# Designing a nanobody against a winged helix-turn-helix domain

What should a binder do with M1, the first residue of the target chain? In this complex the flexible, greasy methionine lies near the target's I4, L66 and Y72, and the binder's first and second loops both touch it. The target is an ArnR1-like winged helix-turn-helix domain-containing protein from Bacillales. The binder is a nanobody whose loops are called CDR1, CDR2 and CDR3. Both chains are numbered sequentially as shown, not by an antibody scheme.

Everything here, structures and outcomes alike, is a model's prediction, and no experiment has tested it.

Target sequence: MRFIYSILREINEKSLPTAKDYGYKQREFENLIFTLEKEGYVERVLRIDTFFSLKPARLTQKGHELLESLRYFDESYPGKKGLINWLKVEKEESSYAEDIEDY

Starting nanobody: QVQLVESGGGLVQPGGSLRLSCVDSRSFSYVLKMNWYRQAPGKERELVAALRHSGATTYADSVKGRFTISRDNAKNTVYLQMRDLKPEDTAVYYCNLEGLFRSLGNPWGQGTQVTVSS

This is the structural model for those sequences.
């Protein structure tokens, strides 16, 4: 969910996030954006032949609602330069309650 | 193809404990909500516990204080810790994960049987 929070936030701020910001391959990044548009969270992504741009892109109402549900990330958000490491944290997360039984 | 597998069920005496596991091949990075349901013979399937991506939890009134839902993202596993088990808890337990992207679907596993009997 950390990627989703970040990309919705950065599109909404019109900061023009890039695949490099996340450590993603360009095609992987574009496919995630296209999926967000197909699912109705983002609109007006520019794509003509091989050209891709987030410049005209904006959040839909559904996209704004999803971003608001993710605002618990506000406090830890590092900005664009820290995103690669910040995304790695999510992959290693576990809930506290799991550990109570293993003792 | 996405495959979801529940395990950890069994026969246990009243007051006993079990931990159910649900392993899914999907990355939890795109899962909005993780659910445990149960279905007793002759009854409808009911929601027992839910864990939202935020960490917020919801429990059925009948299991509050006895059951705990949790996750381990590194293992792609959702847990249901059950304590102080009662005969009324006897059912087949299913996990179900609600994804952000509908193209992945919301699969059901075969379930795991929990039987609480003297």
């Amino acid at each position: 969910m950390r990627f989703i929070y970040s990309i919705l936030r950065e599109i909404n701020e019109k900061s023009l996030p890039t695949a490099k910001d996340y450590g993603y391959k360009q095609r992987e990044f574009e496919n995630l954006i296209f999926t967000l548009e197909k699912e109705g969270y983002v609109e007006r992504v520019l794509r003509i032949d091989t050209f891709f741009s987030l410049k005209p892109a904006r959040l839909t109402q559904k996209g704004h609602e999803l971003l608001e549900s993710l605002r618990y990330f506000d406090e830890s958000y590092p900005g664009k330069k820290g995103l690669i490491n910040w995304l790695k944290v999510e992959k290693e997360e576990s809930s506290y309650a799991e550990d109570i039984e293993d003792y | 193809q996405v495959q979801l597998v529940e395990s950890g069920g069994g026969l246990v005496q009243p007051g006993g404990s079990l931990r159910l596991s649900c392993v899914d091949s999907r990355s939890f990075s795109y899962v909005l909500k993780m659910n445990w349901y149960r279905q007793a013979p002759g009854k409808e399937r009911e929601l027992v516990a839910a864990l939202r991506h935020s960490g917020a939890t919801t429990y059925a009134d009948s299991v509050k204080g006895r059951f705990t839902i949790s996750r381990d993202n590194a293992k792609n596993t959702v847990y249901l810790q059950m304590r102080d088990l009662k005969p009324e808890d006897t059912a087949v337990y299913y996990c179900n994960l609600e994804g952000l992207f509908r193209s992945l679907g919301n699969p059901w596993g075969q379930g795991t049987q929990v039987t609480v009997s003297s």

At the start, the binder's L100 and F101 in CDR3 meet the target's I4, L66, T35 and L36. H53 in CDR2 meets M1 and Y72, while framework residues R71, N73 and A74 bond to the stretch from E90 to S95. Each candidate below alters the current best design, the template.

## S54N

S54 sits in CDR2 and packs against the target's Y72. What might a larger polar side chain do there?

Result: the mutation is predicted to strengthen binding, and N54 joins the template. It still packs on Y72, so the contact list alone doesn't explain the gain. Perhaps the larger side chain covers the tyrosine better.

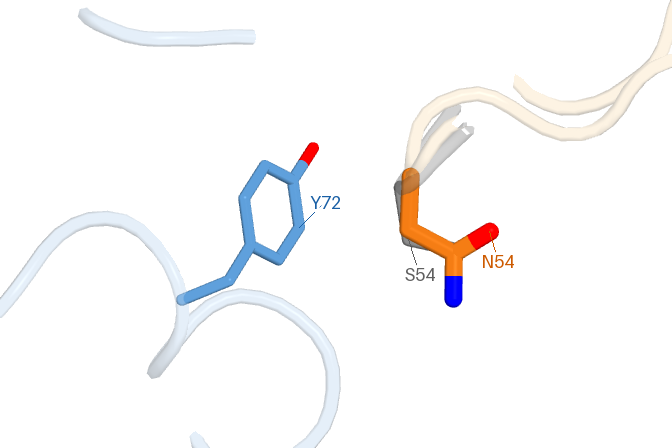
S54N beside the target's Y72, with the old side chain gray, the new one orange and the target blue. In every panel, a dashed line is a polar contact in that particular model; the text counts only contacts that most of the models share.

## L32W/R52K/R102K

L32, in CDR1, packs on the target's M1. R52, in CDR2, has no steady contact. R102, in CDR3, bonds through its backbone to E39 but lies near K62, a like charge. Does this trio help?

Result: the candidate is superior by the score and becomes the template. W32 now reaches L66 as well as M1, K102 keeps the backbone bond to E39, and K52 still touches nothing steadily. The binding pose shifts, with L100 gaining M1 and F101 gaining I4 and Y41. A larger aromatic plausibly suits this greasy patch, but the three mutations came together and can't be credited separately.

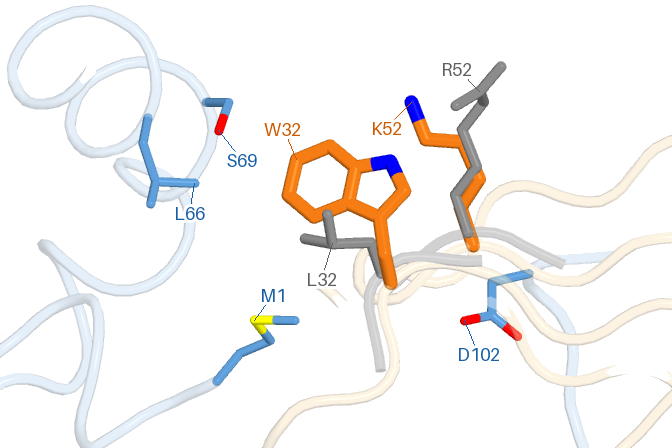
L32W and R52K, with the target's M1, L66, S69 and D102.

## S29T/Y30R/K102R/S103D

In CDR1, S29 bonds to M1 backbone to backbone and also to E90, and Y30 packs on I4 and L32. In CDR3, K102 holds E39 through its backbone, and S103 only grazes T35 and E39. Can this region take more charge?

Result: predicted binding is greatly reduced, and the template stands. The model finds no reliable placement for the candidate, so no new contacts can be read. One likely problem is R30, which puts a charge where Y30 met greasy residues.

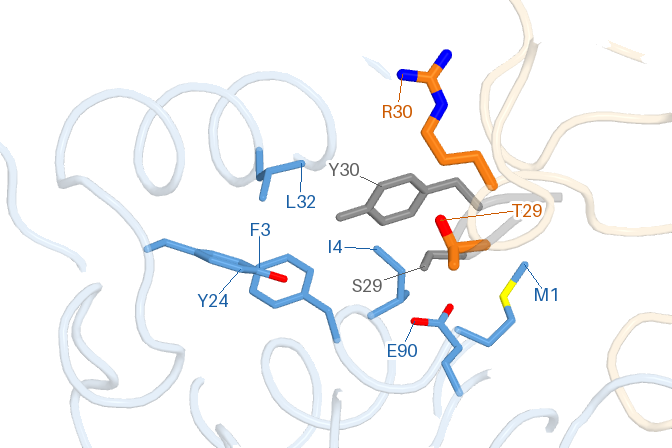
Y30R and S29T, with the target's M1, I4, L32 and E90.

## V31W/Y59F/L100G/S103F

V31 lightly touches M1, Y59 has no steady contact, L100 packs on M1, I4 and L66, and S103 brushes T35 and E39. What happens when bulk is added in some places and removed at L100?

Result: this is a far poorer predicted binder, again without a dependable pose, and it is set aside. Glycine has no side chain to replace the leucine's greasy contacts, which probably hurts, though the other three mutations may share the blame.

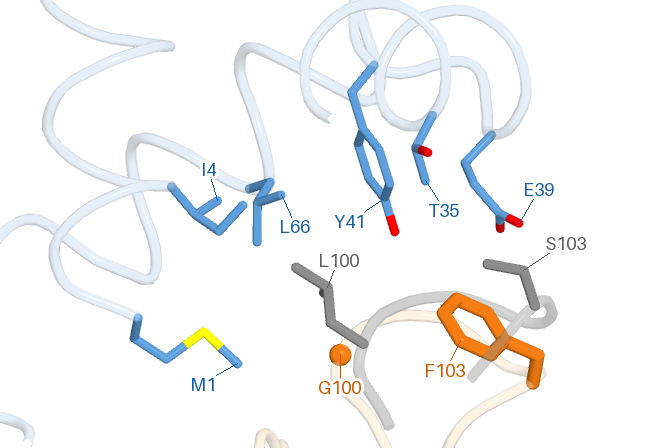
S103F and L100G laid onto the earlier design's pose, with the target's M1, I4, E39 and L66.

## S29K/Y30E/L100M

S29 bonds to M1 and E90, Y30 packs on I4 and L32, and L100 covers M1, I4 and L66. Is methionine a fair swap for leucine, with charges placed nearby?

Result: the set is predicted to be very harmful, so the template is kept. M100 holds all three of the old contacts and adds a backbone bond to Y41. K29 keeps the backbone bond to M1 but loses E90, and E30 merely grazes M1. The loss of greasy contact at position 30 is a likely contributor.

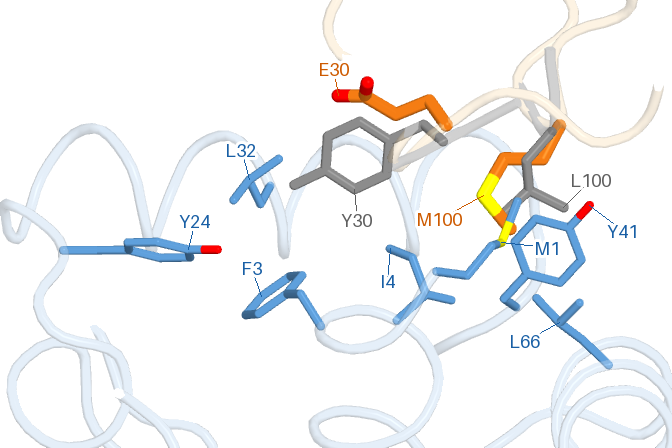
L100M and Y30E, with the target's M1, I4, L32 and L66.

## Y30V

Now Y30 changes alone. It packs on the target's I4 and L32. Is being greasy enough, or does size matter?

Result: the mutation is predicted to weaken binding, and Y30 stays. V30 only brushes M1, and F101 loses I4, although S103 gains a bond to E39. Valine is probably too small to fill the tyrosine's place.

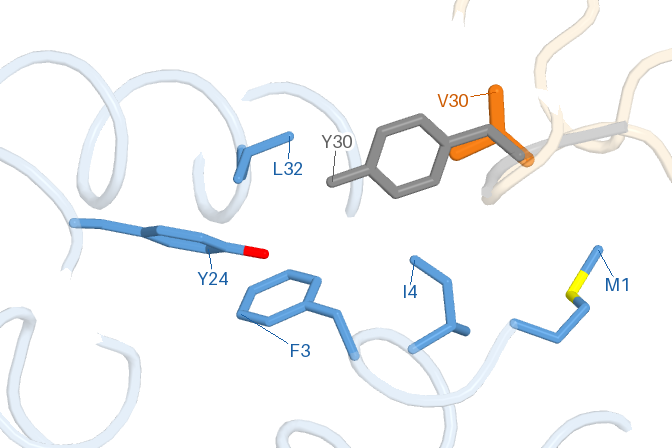
Y30V, with the target's M1, F3, I4 and L32.

## Y30D/H53Y/F101M

Y30 packs on I4 and L32. H53 packs on M1 and Y72 and bonds to Y72 through both backbone and side chain. F101 spans I4, T35, L36, E39 and Y41. Can three contact residues change at once?

Result: the candidate is far inferior by the score and is dropped, with no pose the model trusts. An acid at position 30 is a poor match for greasy neighbors, but the separate effects of Y53 and M101 stay unknown.

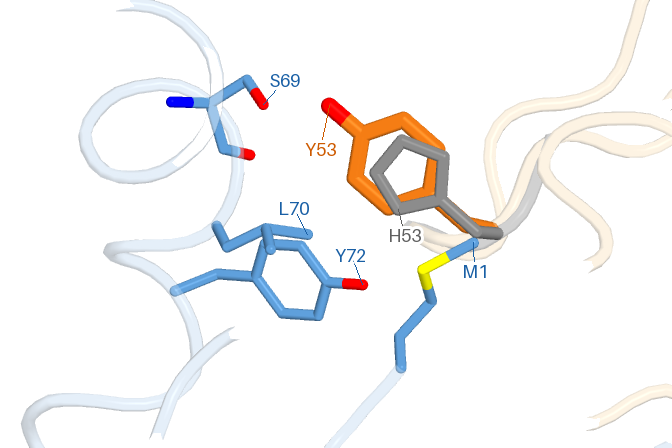
H53Y laid onto the earlier design's pose, with the target's M1, S69, L70 and Y72.

## Y30S/H53L/F101Q/S103D

The same three contact residues change again, joined by S103, which lightly touches T35 and E39. Would smaller or more polar side chains serve at 30 and 101, with a greasy one at 53?

Result: predicted binding falls sharply, and the template remains. No placement is reliable. S30 and Q101 both give up aromatic surface, a plausible cause, and D103 brings a negative charge near the target's E39.

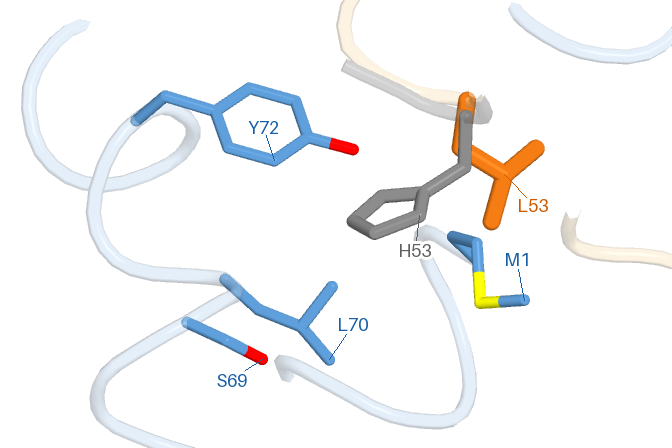
H53L laid onto the earlier design's pose, with the target's M1, S69, L70 and Y72.

## G99R

G99, in CDR3, has no steady contact with the target. Does a long, charged side chain matter there?

Result: predicted binding is unchanged, so the template isn't replaced. R99 finds no steady partner either. The backbone bond from S29 to M1 and the packing of L100 on M1 both disappear from the model, yet the score hardly notices.

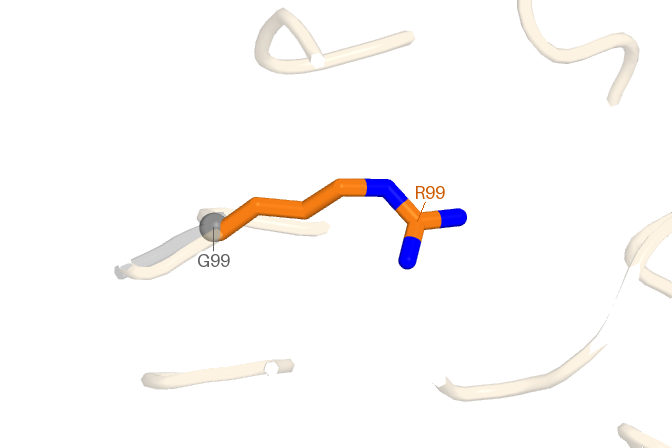
G99R, with no target residue close enough to be drawn.

## Y30L/V31L/F101W

Y30 packs on I4 and L32, V31 grazes M1, and F101 spans I4 to Y41. All three replacements are greasy. Is that sufficient?

Result: the candidate is a much poorer predicted binder and is discarded, with its pose unresolved. Greasiness alone evidently doesn't rescue this combination. The shape of the side chains may matter too, but no single mutation can be blamed.

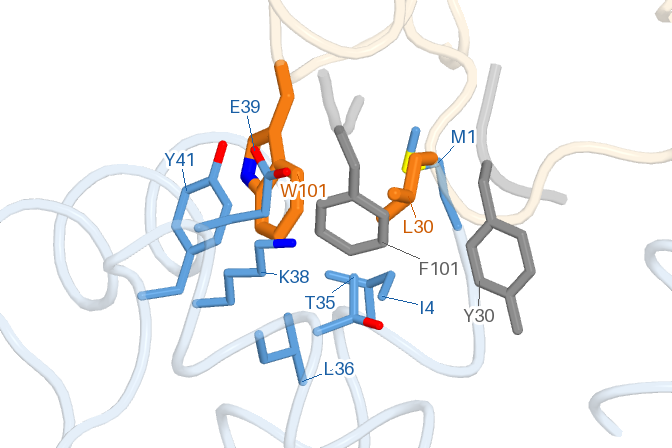
F101W and Y30L laid onto the earlier design's pose, with the target's I4, L36, E39 and Y41.

## L51I/T57G/S103P

L51 brushes S95, T57 has no steady contact, and S103 brushes T35 and E39. Are positions at the edge of the interface free to change?

Result: these mutations together are predicted to be very harmful, and the template holds. The model offers no trustworthy pose. Glycine loosens a backbone and proline stiffens it, so the loops may be disturbed, but the contacts can't confirm this.

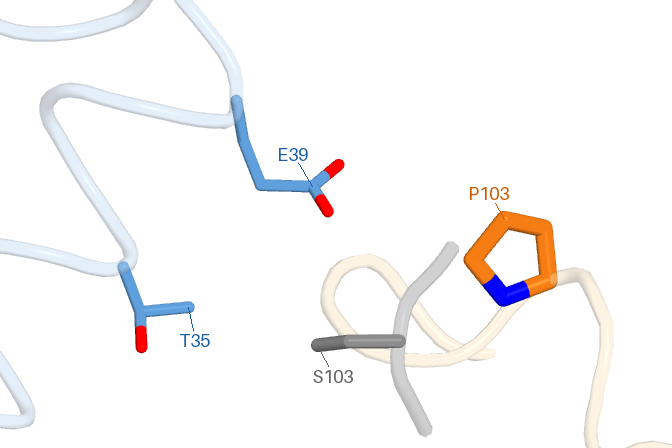
S103P laid onto the earlier design's pose, with the target's T35 and E39.

## F28L/S29L/Y30F/G99R

F28 and G99 have no steady contacts. S29 bonds to M1 and E90, and Y30 packs on I4 and L32. What if position 30 stays aromatic but loses its hydroxyl, while 29 turns greasy?

Result: predicted binding is improved, and all four mutations enter the template. F30 packs on F3 as well as I4 and L32. L29 keeps the backbone bond to M1 and packs on E90 and K91. S103 gains a bond to E39, while N73 no longer packs on E93. Phenylalanine plausibly suits the greasy pocket, though the credit is shared.

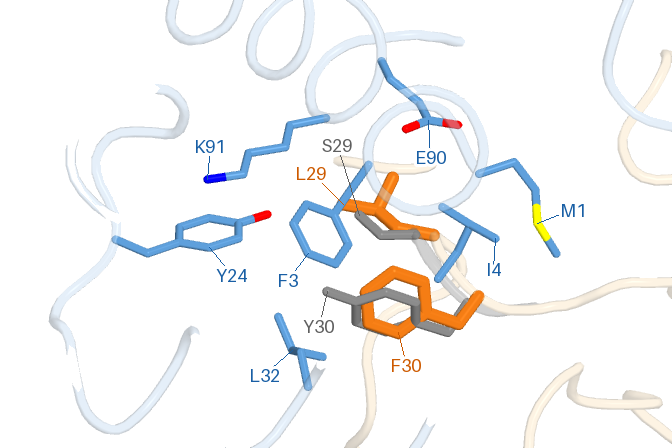
Y30F and S29L, with the target's M1, F3, I4, L32, E90 and K91.

## H53Y/N54M/F101H

H53 holds M1 and Y72, N54 packs on Y72, and F101 packs on I4, T35, L36 and E39. Would another aromatic at 53 and a ring with more polarity at 101 do as well?

Result: the candidate is far inferior by the score, without a credible pose, so the template stays. H101 is more polar than the phenylalanine it replaces, which may suit I4 and L36 less well. The three effects can't be separated.

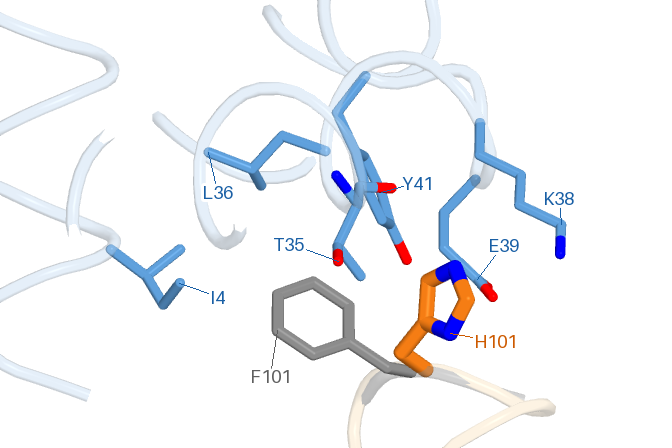
F101H laid onto the earlier design's pose, with the target's I4, T35, L36 and E39.

## L29S/W32L/N54S/K102R

L29 bonds to M1 and packs on E90 and K91, W32 packs on M1 and L66, N54 packs on Y72, and K102 bonds to E39. Three of these residues return to their starting identities. Could a new arginine make up for that?

Result: predicted binding is much reduced, and the template is unchanged. R102 does form a salt bridge with E39, but S29 loses E90 and K91, L32 loses L66, and L100 and F101 each drop a contact. The lost greasy contact probably outweighs the added charge pair.

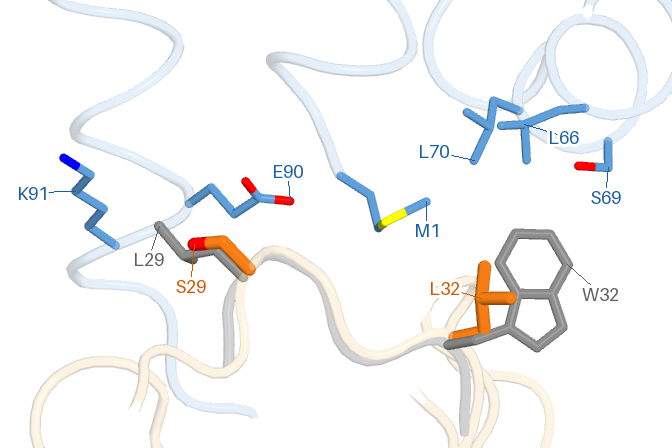
L29S and W32L, with the target's M1, L66, E90 and K91.

## L29S/W32L/K102P

Here N54 is left alone. L29 and W32 have the contacts just described, and K102 bonds to E39 through its backbone. Does proline fit at 102?

Result: this too is predicted to weaken binding severely, and it isn't adopted. P102 only grazes E39, and S103 loses its backbone bond to the same residue. L32 barely reaches M1 and L66. Smaller side chains at 29 and 32 probably leave the surface less covered.

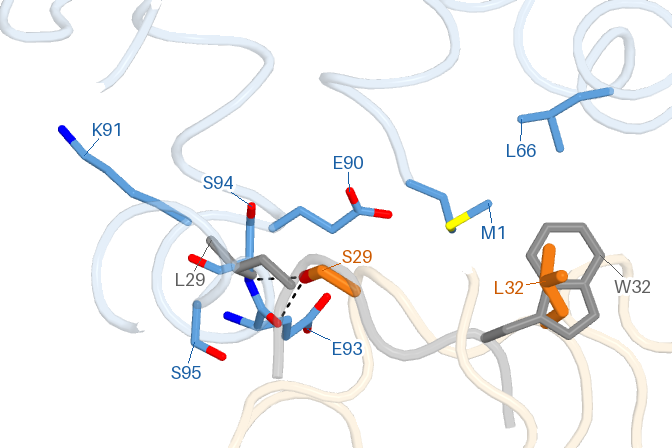
L29S and W32L, with the target's M1, L66, E90 and K91.

## L29W

L29 changes by itself. It bonds to M1 backbone to backbone and packs on E90 and K91. Is bigger better?

Result: the mutation is predicted to be harmful, and L29 remains. W29 packs on K91 but loses both M1 and E90. Tryptophan is probably too bulky to sit as leucine does.

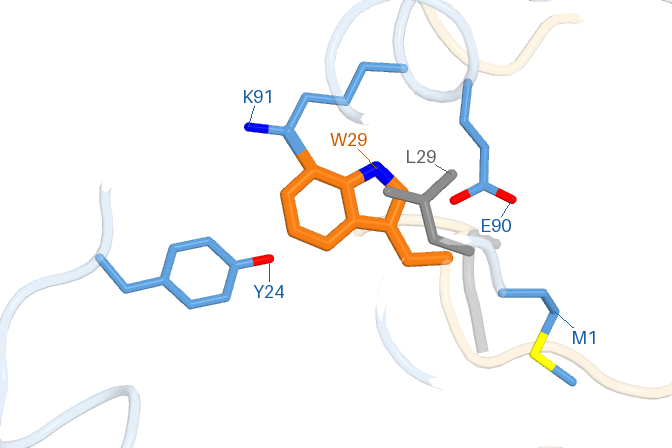
L29W, with the target's M1, E90 and K91.

## The final design

The last template, from F28L/S29L/Y30F/G99R, is the overall best, and it is predicted to bind far better than the starting nanobody.

Final nanobody: QVQLVESGGGLVQPGGSLRLSCVDSRSLLFVWKMNWYRQAPGKERELVAALKHNGATTYADSVKGRFTISRDNAKNTVYLQMRDLKPEDTAVYYCNLERLFKSLGNPWGQGTQVTVSS

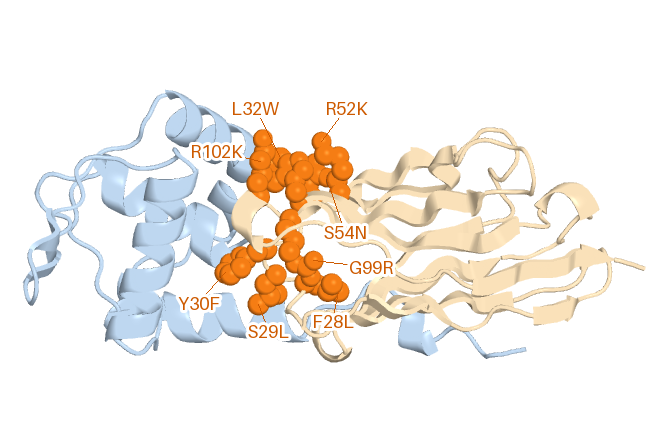
The whole final complex, with the target pale blue, the binder pale orange and the changed side chains as orange spheres.

## What this target wants from a binder

The predictions favor a greasy, largely aromatic center. At 30, an aromatic packs on I4 and L32. Valine alone is worse there, and charged or small replacements appear only in losing sets. At 32, tryptophan spans M1 and L66, and both sets that return it to leucine lose. L100 and F101 are best kept, since every set that changes either one fails, though none tests it alone.

Around the center, leucine is favored over tryptophan at 29. Asparagine is favored over serine at 54, and H53 is best left to hold Y72. K102 and S103 meet E39, and no replacement tried at either has helped since K102 arrived, always in company. The framework's bonds to E90, K91, E93 and S95 are worth preserving.

What should be avoided? Chiefly, charge at 30, lost bulk at 32 or 100, and several contact residues changed at once. Position 99, away from the target, appears tolerant.